A tryptophan set in a helix is the most distinctive residue of this site on the target, a bacterial DUF4262 domain-containing protein. The site also includes strands and an acidic loop. The binder is a 79-residue minibinder that faces it with two helices and the loop between them. Every structure and every shift in binding here comes from computation, not from measurement.

Target sequence: MKPNEVKALQDIEVYGCHILHVLAEDDSPPFCYSMGIEKCTGQPELIITGLKRELTHGIINEYNNRIKNGETFEADRYYDGFLKGFPVLFKKVDRLHYAEYFGWAQWLYGRDHFSALQLIYPTTAGVWPWEAKAIDSYLKMLPRLYRV

Starting binder: MVKVELTEEDIEIIREIHEELSYYMRTNPALKNSAEFYPEEDKDVSEEELEERKKLRKEYRQKRRLLEKILQEIEKERQ

Structure prediction before any mutation:
């Protein structure tokens, strides 16, 4: 087993998840996702796109901690405490997008045998991606990984 | 705009092509996303080849995304 695979499995055993960070490319925002939360708790994995590495790392840890304390998170509901000063919303990730975004989770669970939520956040002006005034630069940071 | 009629067999073949393309992209070292978070790093790859791999990945992502767009439109039409 390769060192990175050993590290991932150790993190899952010790912390209840391993966190992946994927760098931006020309046609993709940077993104961060969890693996192992479902294995440990039965709750969905989390993906966050377009935010800075340190911020997204902290949000995923908070999500895992609240799940460990018995909280569950539903799609299409607003939640506080993840992003300072702003609510967030979760959307269920369509399995069609797993190949592009969840490579390590597919290794762990066998292709598509897991569920995931995408964290949706507003702009600093409080604009959401479904609003008519949402601009393209913001929308590019939040690819639509869910069914409309 | 072009419109086509697809049979159930056509739709299944499109799904198979998407799965095969996704598998190829996942298993080909030249097509994997950023090396920082993949289990395998290719330490012998030149900077020039890394740039060519980025271009190739972008081309393959565009192909996969087109198939995904088609599959999403099919799902909408069935709803």
């Amino acid at each position: 087993m390769k060192p990175n695979e050993v590290k991932a499995l150790q993190d899952i055993e010790v912390y209840g998840c391993h966190i992946l960070h994927v760098l931006a490319e020309d046609d993709s925002p940077p993104f961060c996702y969890s693996m192992g939360i479902e294995k440990c708790t039965g709750q969905p994995e989390l993906i966050i796109t377009g935010l800075k590495r340190e911020l997204t790392h902290g949000i995923i840890n908070e999500y895992n901690n609240r799940i460990k304390n018995g909280e569950t998170f539903e799609a299409d509901r607003y939640y506080d405490g993840f992003l300072k000063g702003f609510p967030v919303l979760f959307k269920k990730v369509d399995r069609l997008h797993y190949a592009e975004y969840f490579g390590w989770a597919q290794w762990l669970y066998g292709r598509d045998h897991f569920s995931a939520l995408q964290l949706i956040y507003p702009t600093t002006a409080g604009v959401w991606p479904w609003e008519a005034k949402a601009i393209d630069s913001y929308l590019k940071m939040l690819p639509r990984l869910y069914r409309v | 705009m072009v419109k086509v009629e697809l049979t159930e067999e056509d739709i299944e073949i499109i799904r198979e092509i998407h799965e095969e393309l996704s598998y190829y992209m996942r298993t080909n070292p030249a097509l994997k996303n950023s090396a920082e978070f993949y289990p395998e790093e290719d330490k012998d790859v030149s900077e020039e080849e890394l740039e060519e791999r980025k271009k190739l990945r972008k081309e393959y992502r565009q192909k996969r995304r087109l198939l995904e767009k088609i599959l999403q439109e099919i799902e909408k039409e069935r709803q």

All swaps are in the binder, and each mutant is compared with the baseline, the best design up to that point.

## Position 26

Does R to D at position 26 undermine what the baseline already does well? Yes, predicted binding weakens. The arginine sits near the similarly charged target R111, while the aspartate only grazes target A99 and Q106. Removing a repulsion ought to help, so the contacts leave this loss unexplained.

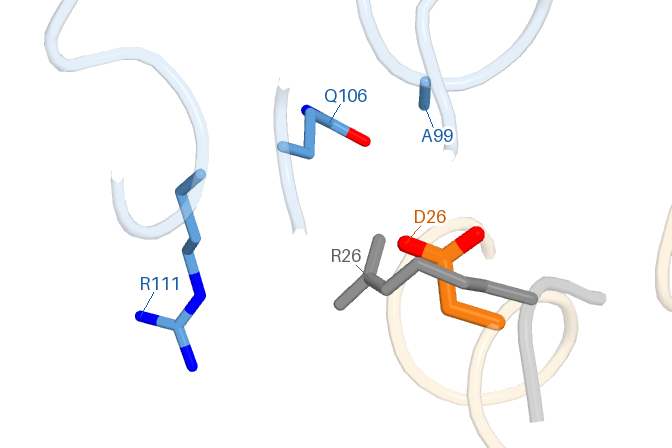
R to D at position 26, with the old side chain gray, the new one orange, and target A99, Q106 and R111 blue. In every panel, a dashed line is a polar contact in that particular model; a bond that most other predictions lack is treated as absent in the text.

## Position 34

Does the mutant with S to P at position 34 bind more tightly than the baseline? Yes, more tightly by prediction, and it becomes the baseline. Serine has no lasting contact, whereas proline rests against target L23 and E25 and forms a backbone-to-backbone hydrogen bond with L23. Its ring probably holds the binder's loop in a shape suited to that pairing.

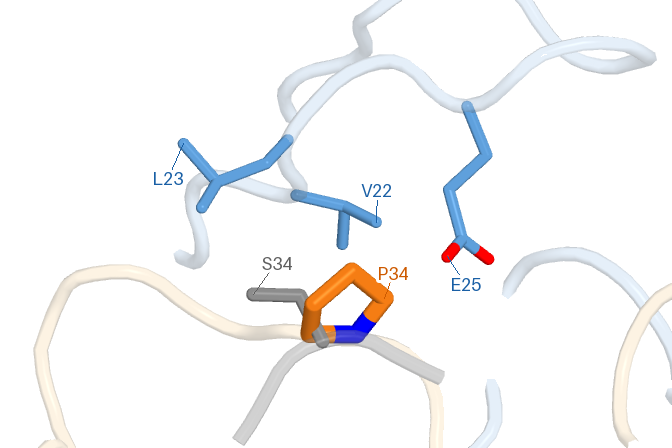
S to P at position 34, beside target V22, L23 and E25.

## Positions 64 and 65

Does R to Y at both positions 64 and 65 improve recognition of the target? No, predicted recognition worsens greatly. Binder R64 hydrogen-bonds to the backbone of target A99, and binder R65 forms salt bridges with target D27 and E100. The mutant cannot be placed reliably, so lost charge pairing is only a plausible cause.

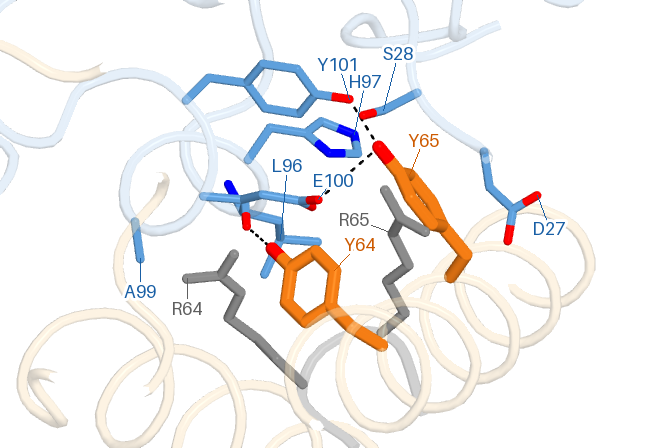
R to Y at positions 64 and 65, near target D27, A99 and E100.

## Position 19

Does E to L at position 19 undermine the baseline? No, it is predicted to keep pace, and the baseline stays. A salt bridge with target R111 gives way to simple packing against the same residue, suggesting that this charge pair is dispensable.

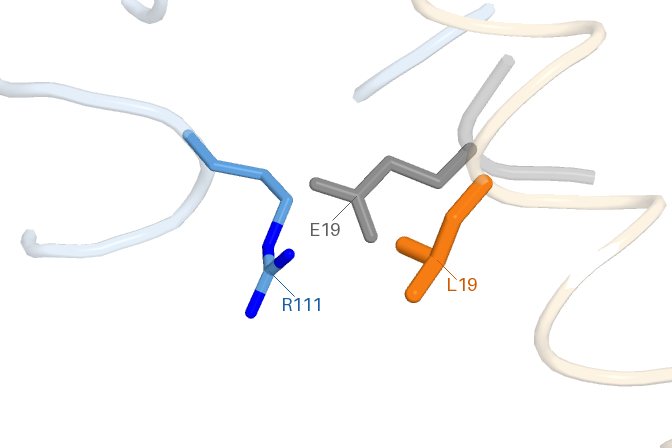
E to L at position 19, beside target R111.

## Positions 37 and 64

Do F to N at position 37 and R to H at position 64 tighten binding? Yes, modelled binding is far tighter, and both swaps are kept. Phenylalanine leans on target R53, whereas asparagine hydrogen-bonds to the backbone of target I19 and H21, a natural role for an amide beside a strand. Histidine gives up the arginine's bond to target A99 and makes only glancing contact, while binder H18 and M25 gain contacts with target L96 and E100, respectively. Neither swap can take sole credit.

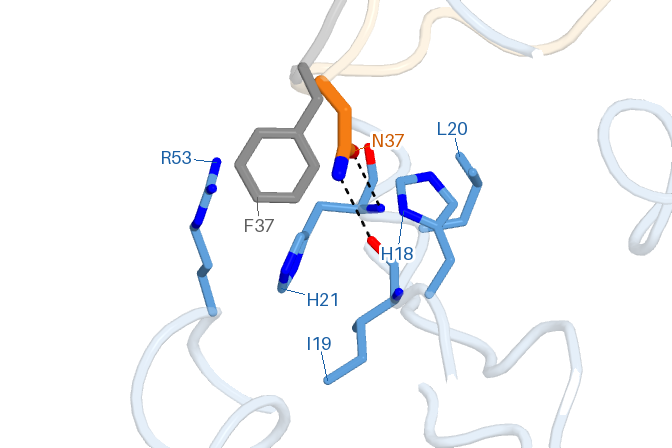
F to N at position 37, with target I19, H21 and R53.

## Position 37

Does N to Q at position 37 confer better recognition? No, computed recognition is about the same, and asparagine stays. The longer amide makes the same backbone bonds to target I19 and H21. Elsewhere, binder K58 gains a salt bridge with target D26, perhaps offsetting the contacts that binder K32 and N33 lose with target W104.

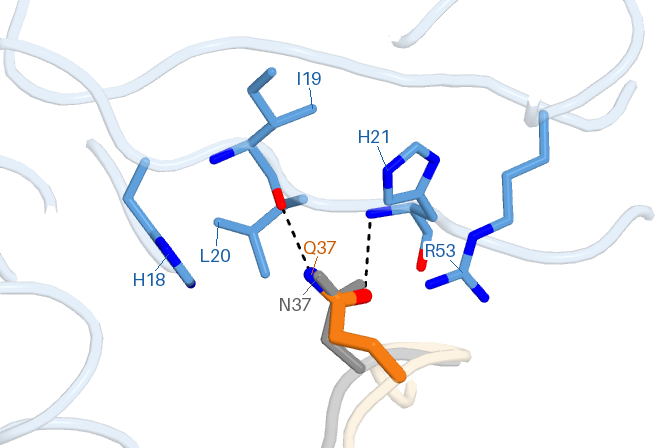
N to Q at position 37, with target I19, L20 and H21.

## Positions 18 and 57

Do H to Y at position 18 and R to K at position 57 undermine the baseline? Yes, severely, according to the prediction. Binder H18 touches target L96 and hydrogen-bonds to its backbone, while binder R57 forms a salt bridge with target E25. The mutant's placement is too uncertain to show which swap does the damage.

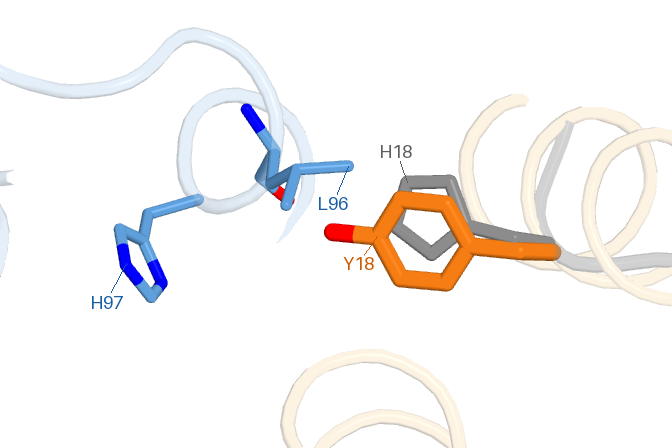
H to Y at position 18 near target L96 and H97, with the mutant laid onto the earlier design's pose.

## Positions 37 and 68

Does the mutant with N to Q at position 37 and E to T at position 68 bind more tightly? No, it is expected to bind about as tightly, and is not kept. Threonine still touches target L96 and H97, shedding both the glutamate's hydrogen bond to H97 and its repulsion with target E100. The binder shifts, and this time glutamine misses the target strand, while binder E36 finds new hydrogen bonds to target Y33 and G103.

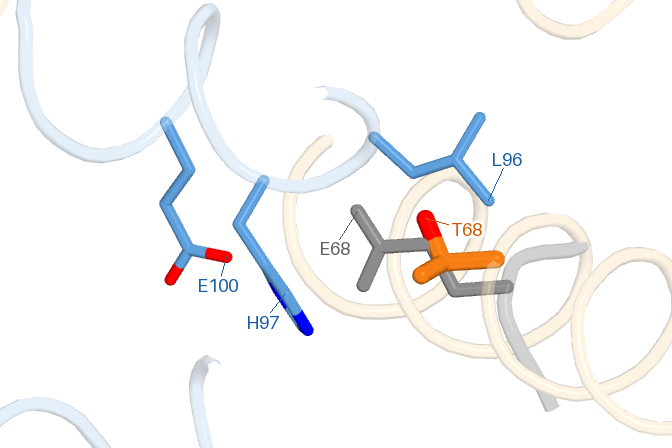
E to T at position 68, with target L96, H97 and E100.

## Positions 42 and 68

Do D to Y at position 42 and E to V at position 68 improve recognition? Yes, predicted recognition improves, and both enter the baseline. Tyrosine brushes target W104, where aspartate has no stable contact. Valine loses the hydrogen bond to target H97 but stays against it and L96, without placing a negative charge near target E100. A small nonpolar residue plausibly suits that patch, though the two swaps' effects cannot be separated.

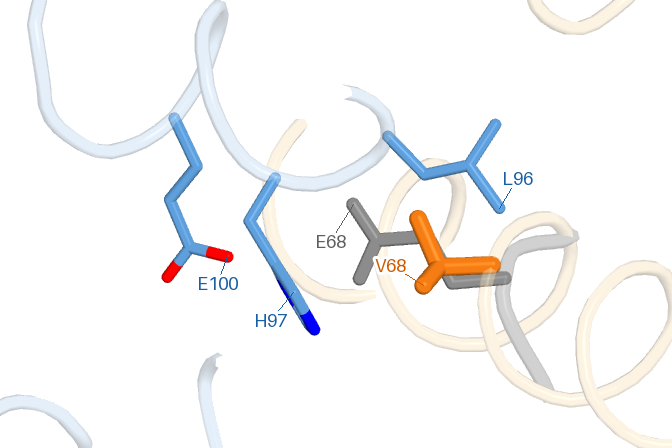
E to V at position 68, with target L96, H97 and E100.

## Positions 65 and 72

Do R to N at position 65 and Q to K at position 72 undermine the baseline? No, the mutant keeps pace in the prediction, without replacing it. Asparagine forfeits the salt bridges to target D27 and E100. Lysine trades the glutamine's hydrogen bond to target D94 for bonds to target H97 and the backbone of R144 and Y146, so gain and loss may cancel.

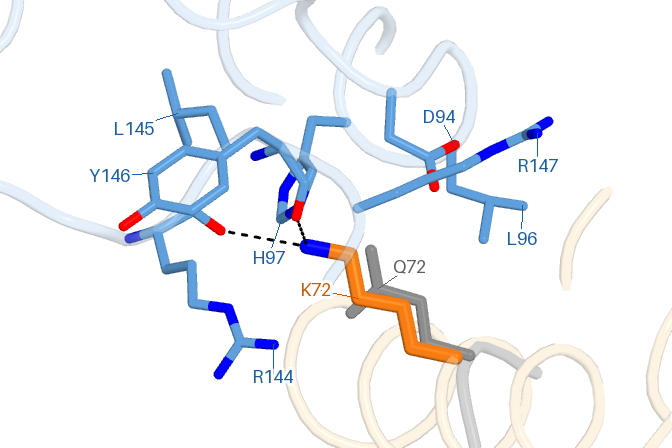
Q to K at position 72, with target D94, H97, R144 and Y146.

## Positions 26 and 40

Do R to F at position 26 and E to Q at position 40 give tighter binding? No, modelled binding is about as tight, and neither is kept. Phenylalanine retains the arginine's contacts with target Q106 and R111, drops the repulsion, and spreads over target Y98, A99, F102 and G103. Meanwhile position 40 lets go of target P3, and binder M25 of target E100.

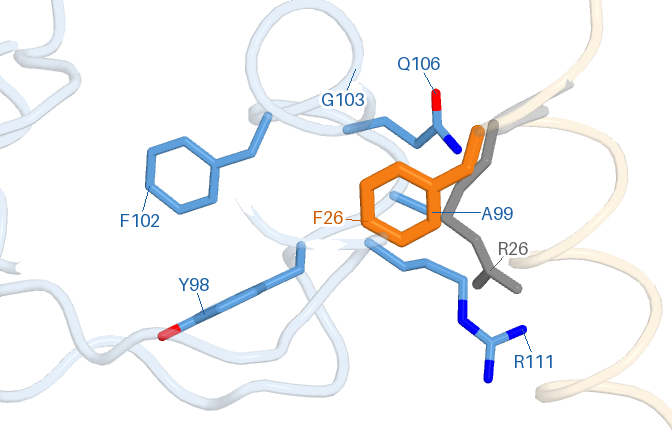
R to F at position 26, with target Y98, F102, Q106 and R111.

## Position 26 again

Does R to Q at position 26 improve recognition? No, predicted recognition is essentially unaffected, and arginine stays. Glutamine replaces the repulsion with a hydrogen bond to target R111, while binder M25 again loses target E100. The like-charge pairing apparently costs little.

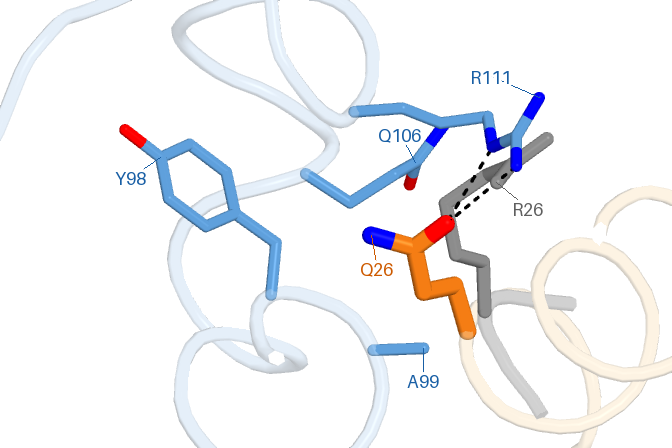
R to Q at position 26, with target A99, Q106 and R111.

## Position 33

Does N to P at position 33 undermine the baseline? No, it is computed to keep pace, though it is not adopted. Proline preserves the packing with target V22 and F31 and the binder's backbone hydrogen bond to target W104. The asparagine's bond to the backbone of target E100 disappears, so it seems expendable.

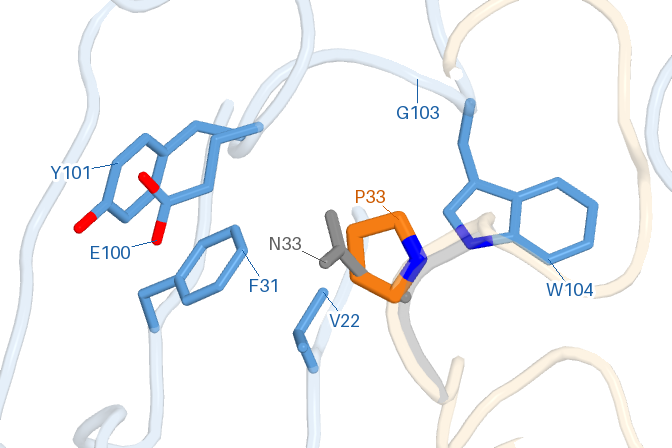
N to P at position 33, with target V22, F31, E100 and W104.

## Positions 37 and 71

Does the mutant with N to V at position 37 and L to W at position 71 bind more tightly? No, less tightly by prediction. Valine's side chain cannot hydrogen-bond to target I19 and H21, while tryptophan touches target L96 just as leucine does. The binder shifts, and its K32 leaves target G103 and W104. The missing amide is a suspect, but the added bulk may also matter.

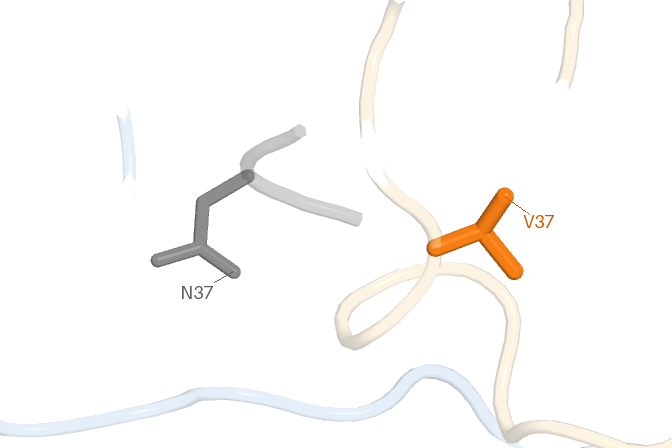
N to V at position 37, with the old binder laid onto the new pose.

## Position 38

Does Y to W at position 38 confer better recognition? No, modelled recognition worsens. Tryptophan keeps the tyrosine's contacts with target N4, H18, L20 and W104 and adds target E5 and A8. However, binder N33 and A35 lose contacts with target W104, and binder P34 with target V22. The larger ring may lever its neighbours out of place.

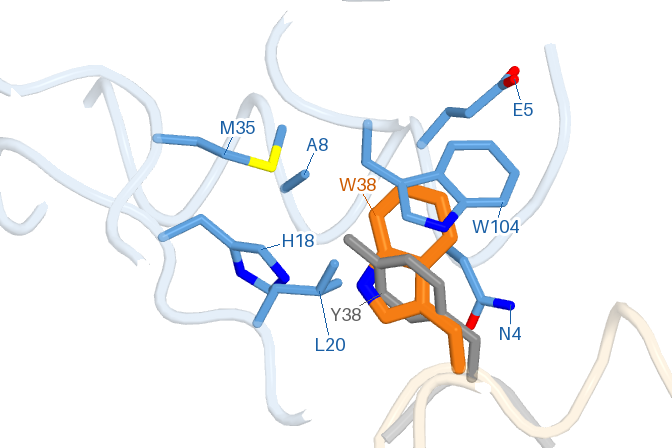
Y to W at position 38, with target N4, H18, L20 and W104.

## Positions 32 and 33

Do K to R at position 32 and N to D at position 33 undermine the baseline? Yes, predicted binding falls sharply. The binder moves, with position 32 leaving target G103 and W104, and position 33 exchanging its seat on target V22 and F31 for faint contact with H21 and V22. Aspartate may be unwelcome so near target E100, although this mutant does not isolate it.

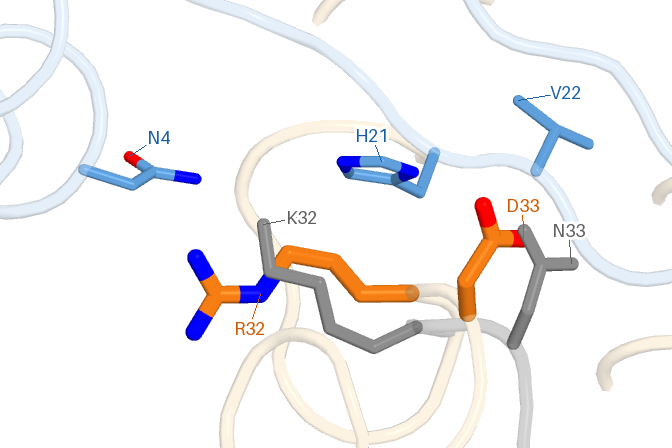
K to R at position 32 and N to D at position 33 near target N4, H21 and V22, with the old binder laid onto the new pose.

## Position 32

Does K to R at position 32 alone tighten binding? No, expected binding is about as tight, and lysine stays. Arginine still lies against target G103 and W104, though without the bond to G103's backbone. This points to aspartate, alone or in combination, as the previous mutant's problem.

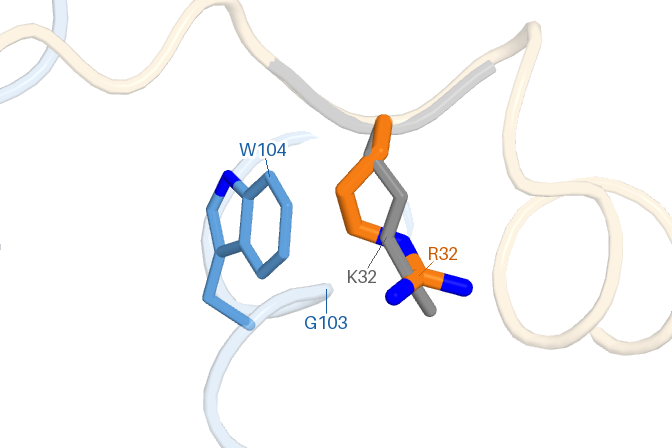
K to R at position 32, beside target G103 and W104.

## Positions 61 and 68

Do R to K at position 61 and V to W at position 68 improve recognition? No, computed recognition worsens. Lysine keeps the salt bridge to target E25, but both it and binder R65 lack the former bridges to target D27. Tryptophan retains the valine's contacts and adds hydrogen bonds to target D94 and H97, which may not make up for the looser hold on the acidic loop.

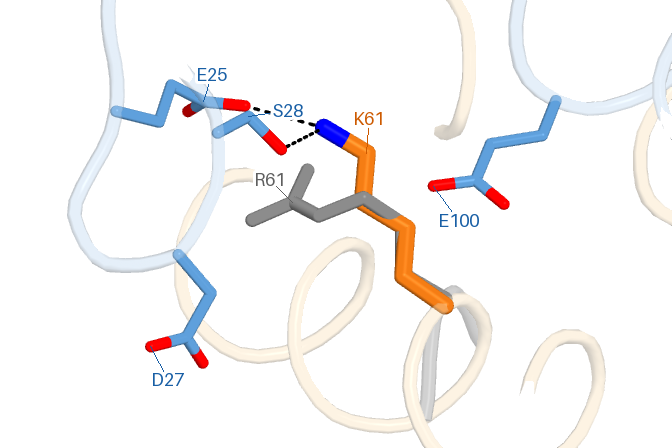
R to K at position 61, with target E25, D27, S28 and E100.

## Positions 25 and 33

Do M to P at position 25 and N to W at position 33 undermine the baseline? Yes, by a large predicted margin. Methionine lies against target A99 and E100, whereas proline hardly reaches A99 and may distort its own helix. Tryptophan still meets target V22 and F31 but loses the hydrogen bonds to target E100 and W104. Either swap could be responsible.

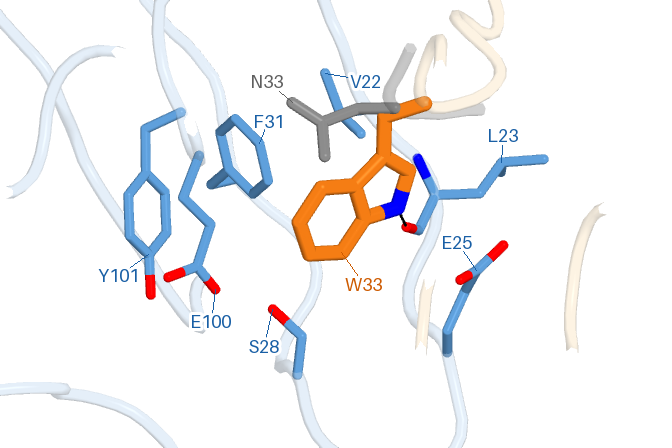
N to W at position 33, with target V22, S28, F31 and E100.

## What does this target want from a binder?

The best design, predicted to bind far better than the start, carries S to P at position 34, F to N at 37, D to Y at 42, R to H at 64 and E to V at 68.

Its sequence: MVKVELTEEDIEIIREIHEELSYYMRTNPALKNPAENYPEEYKDVSEEELEERKKLRKEYRQKHRLLVKILQEIEKERQ

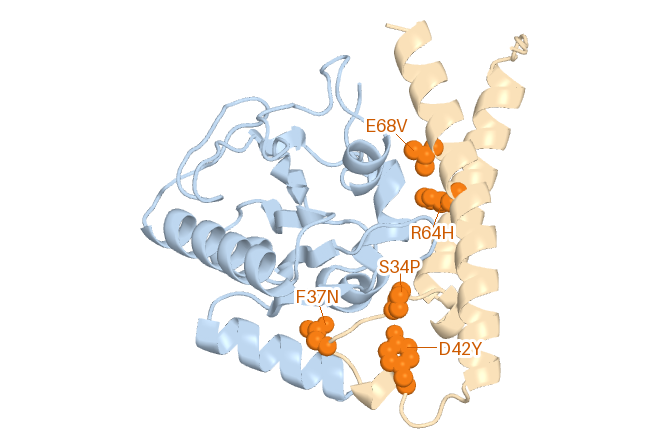
The whole final complex, with the target pale blue, the binder pale orange, and side chains that differ from the start as orange spheres.

The predictions favor a binder loop that follows the target from I19 to L23 and fits against target W104. That means proline at position 34, an amide side chain at 37, tyrosine at 38, lysine or arginine at 32, and asparagine or proline at 33.

On the binder's helices, they favor arginines at 57, 61 and 65 facing target E25, D27 and E100, although asparagine at 65 is tolerated alongside lysine at 72. Binder H18, V68 and L71 cover target L96, and binder M25 lies on target A99 and E100. Several of these preferences rest on paired swaps. Position 19 accepts leucine, and 26 accepts glutamine or phenylalanine.

The predictions argue against aspartate at 26 or 33 and tryptophan at 38. With less certainty about the individual swaps, they also disfavor proline at 25 and large aromatic side chains at 18, 33, 64, 65, 68 or 71. Extra contacts seem to be worth little when they cost the binder its loop fit or its pairing with the target's acidic loop.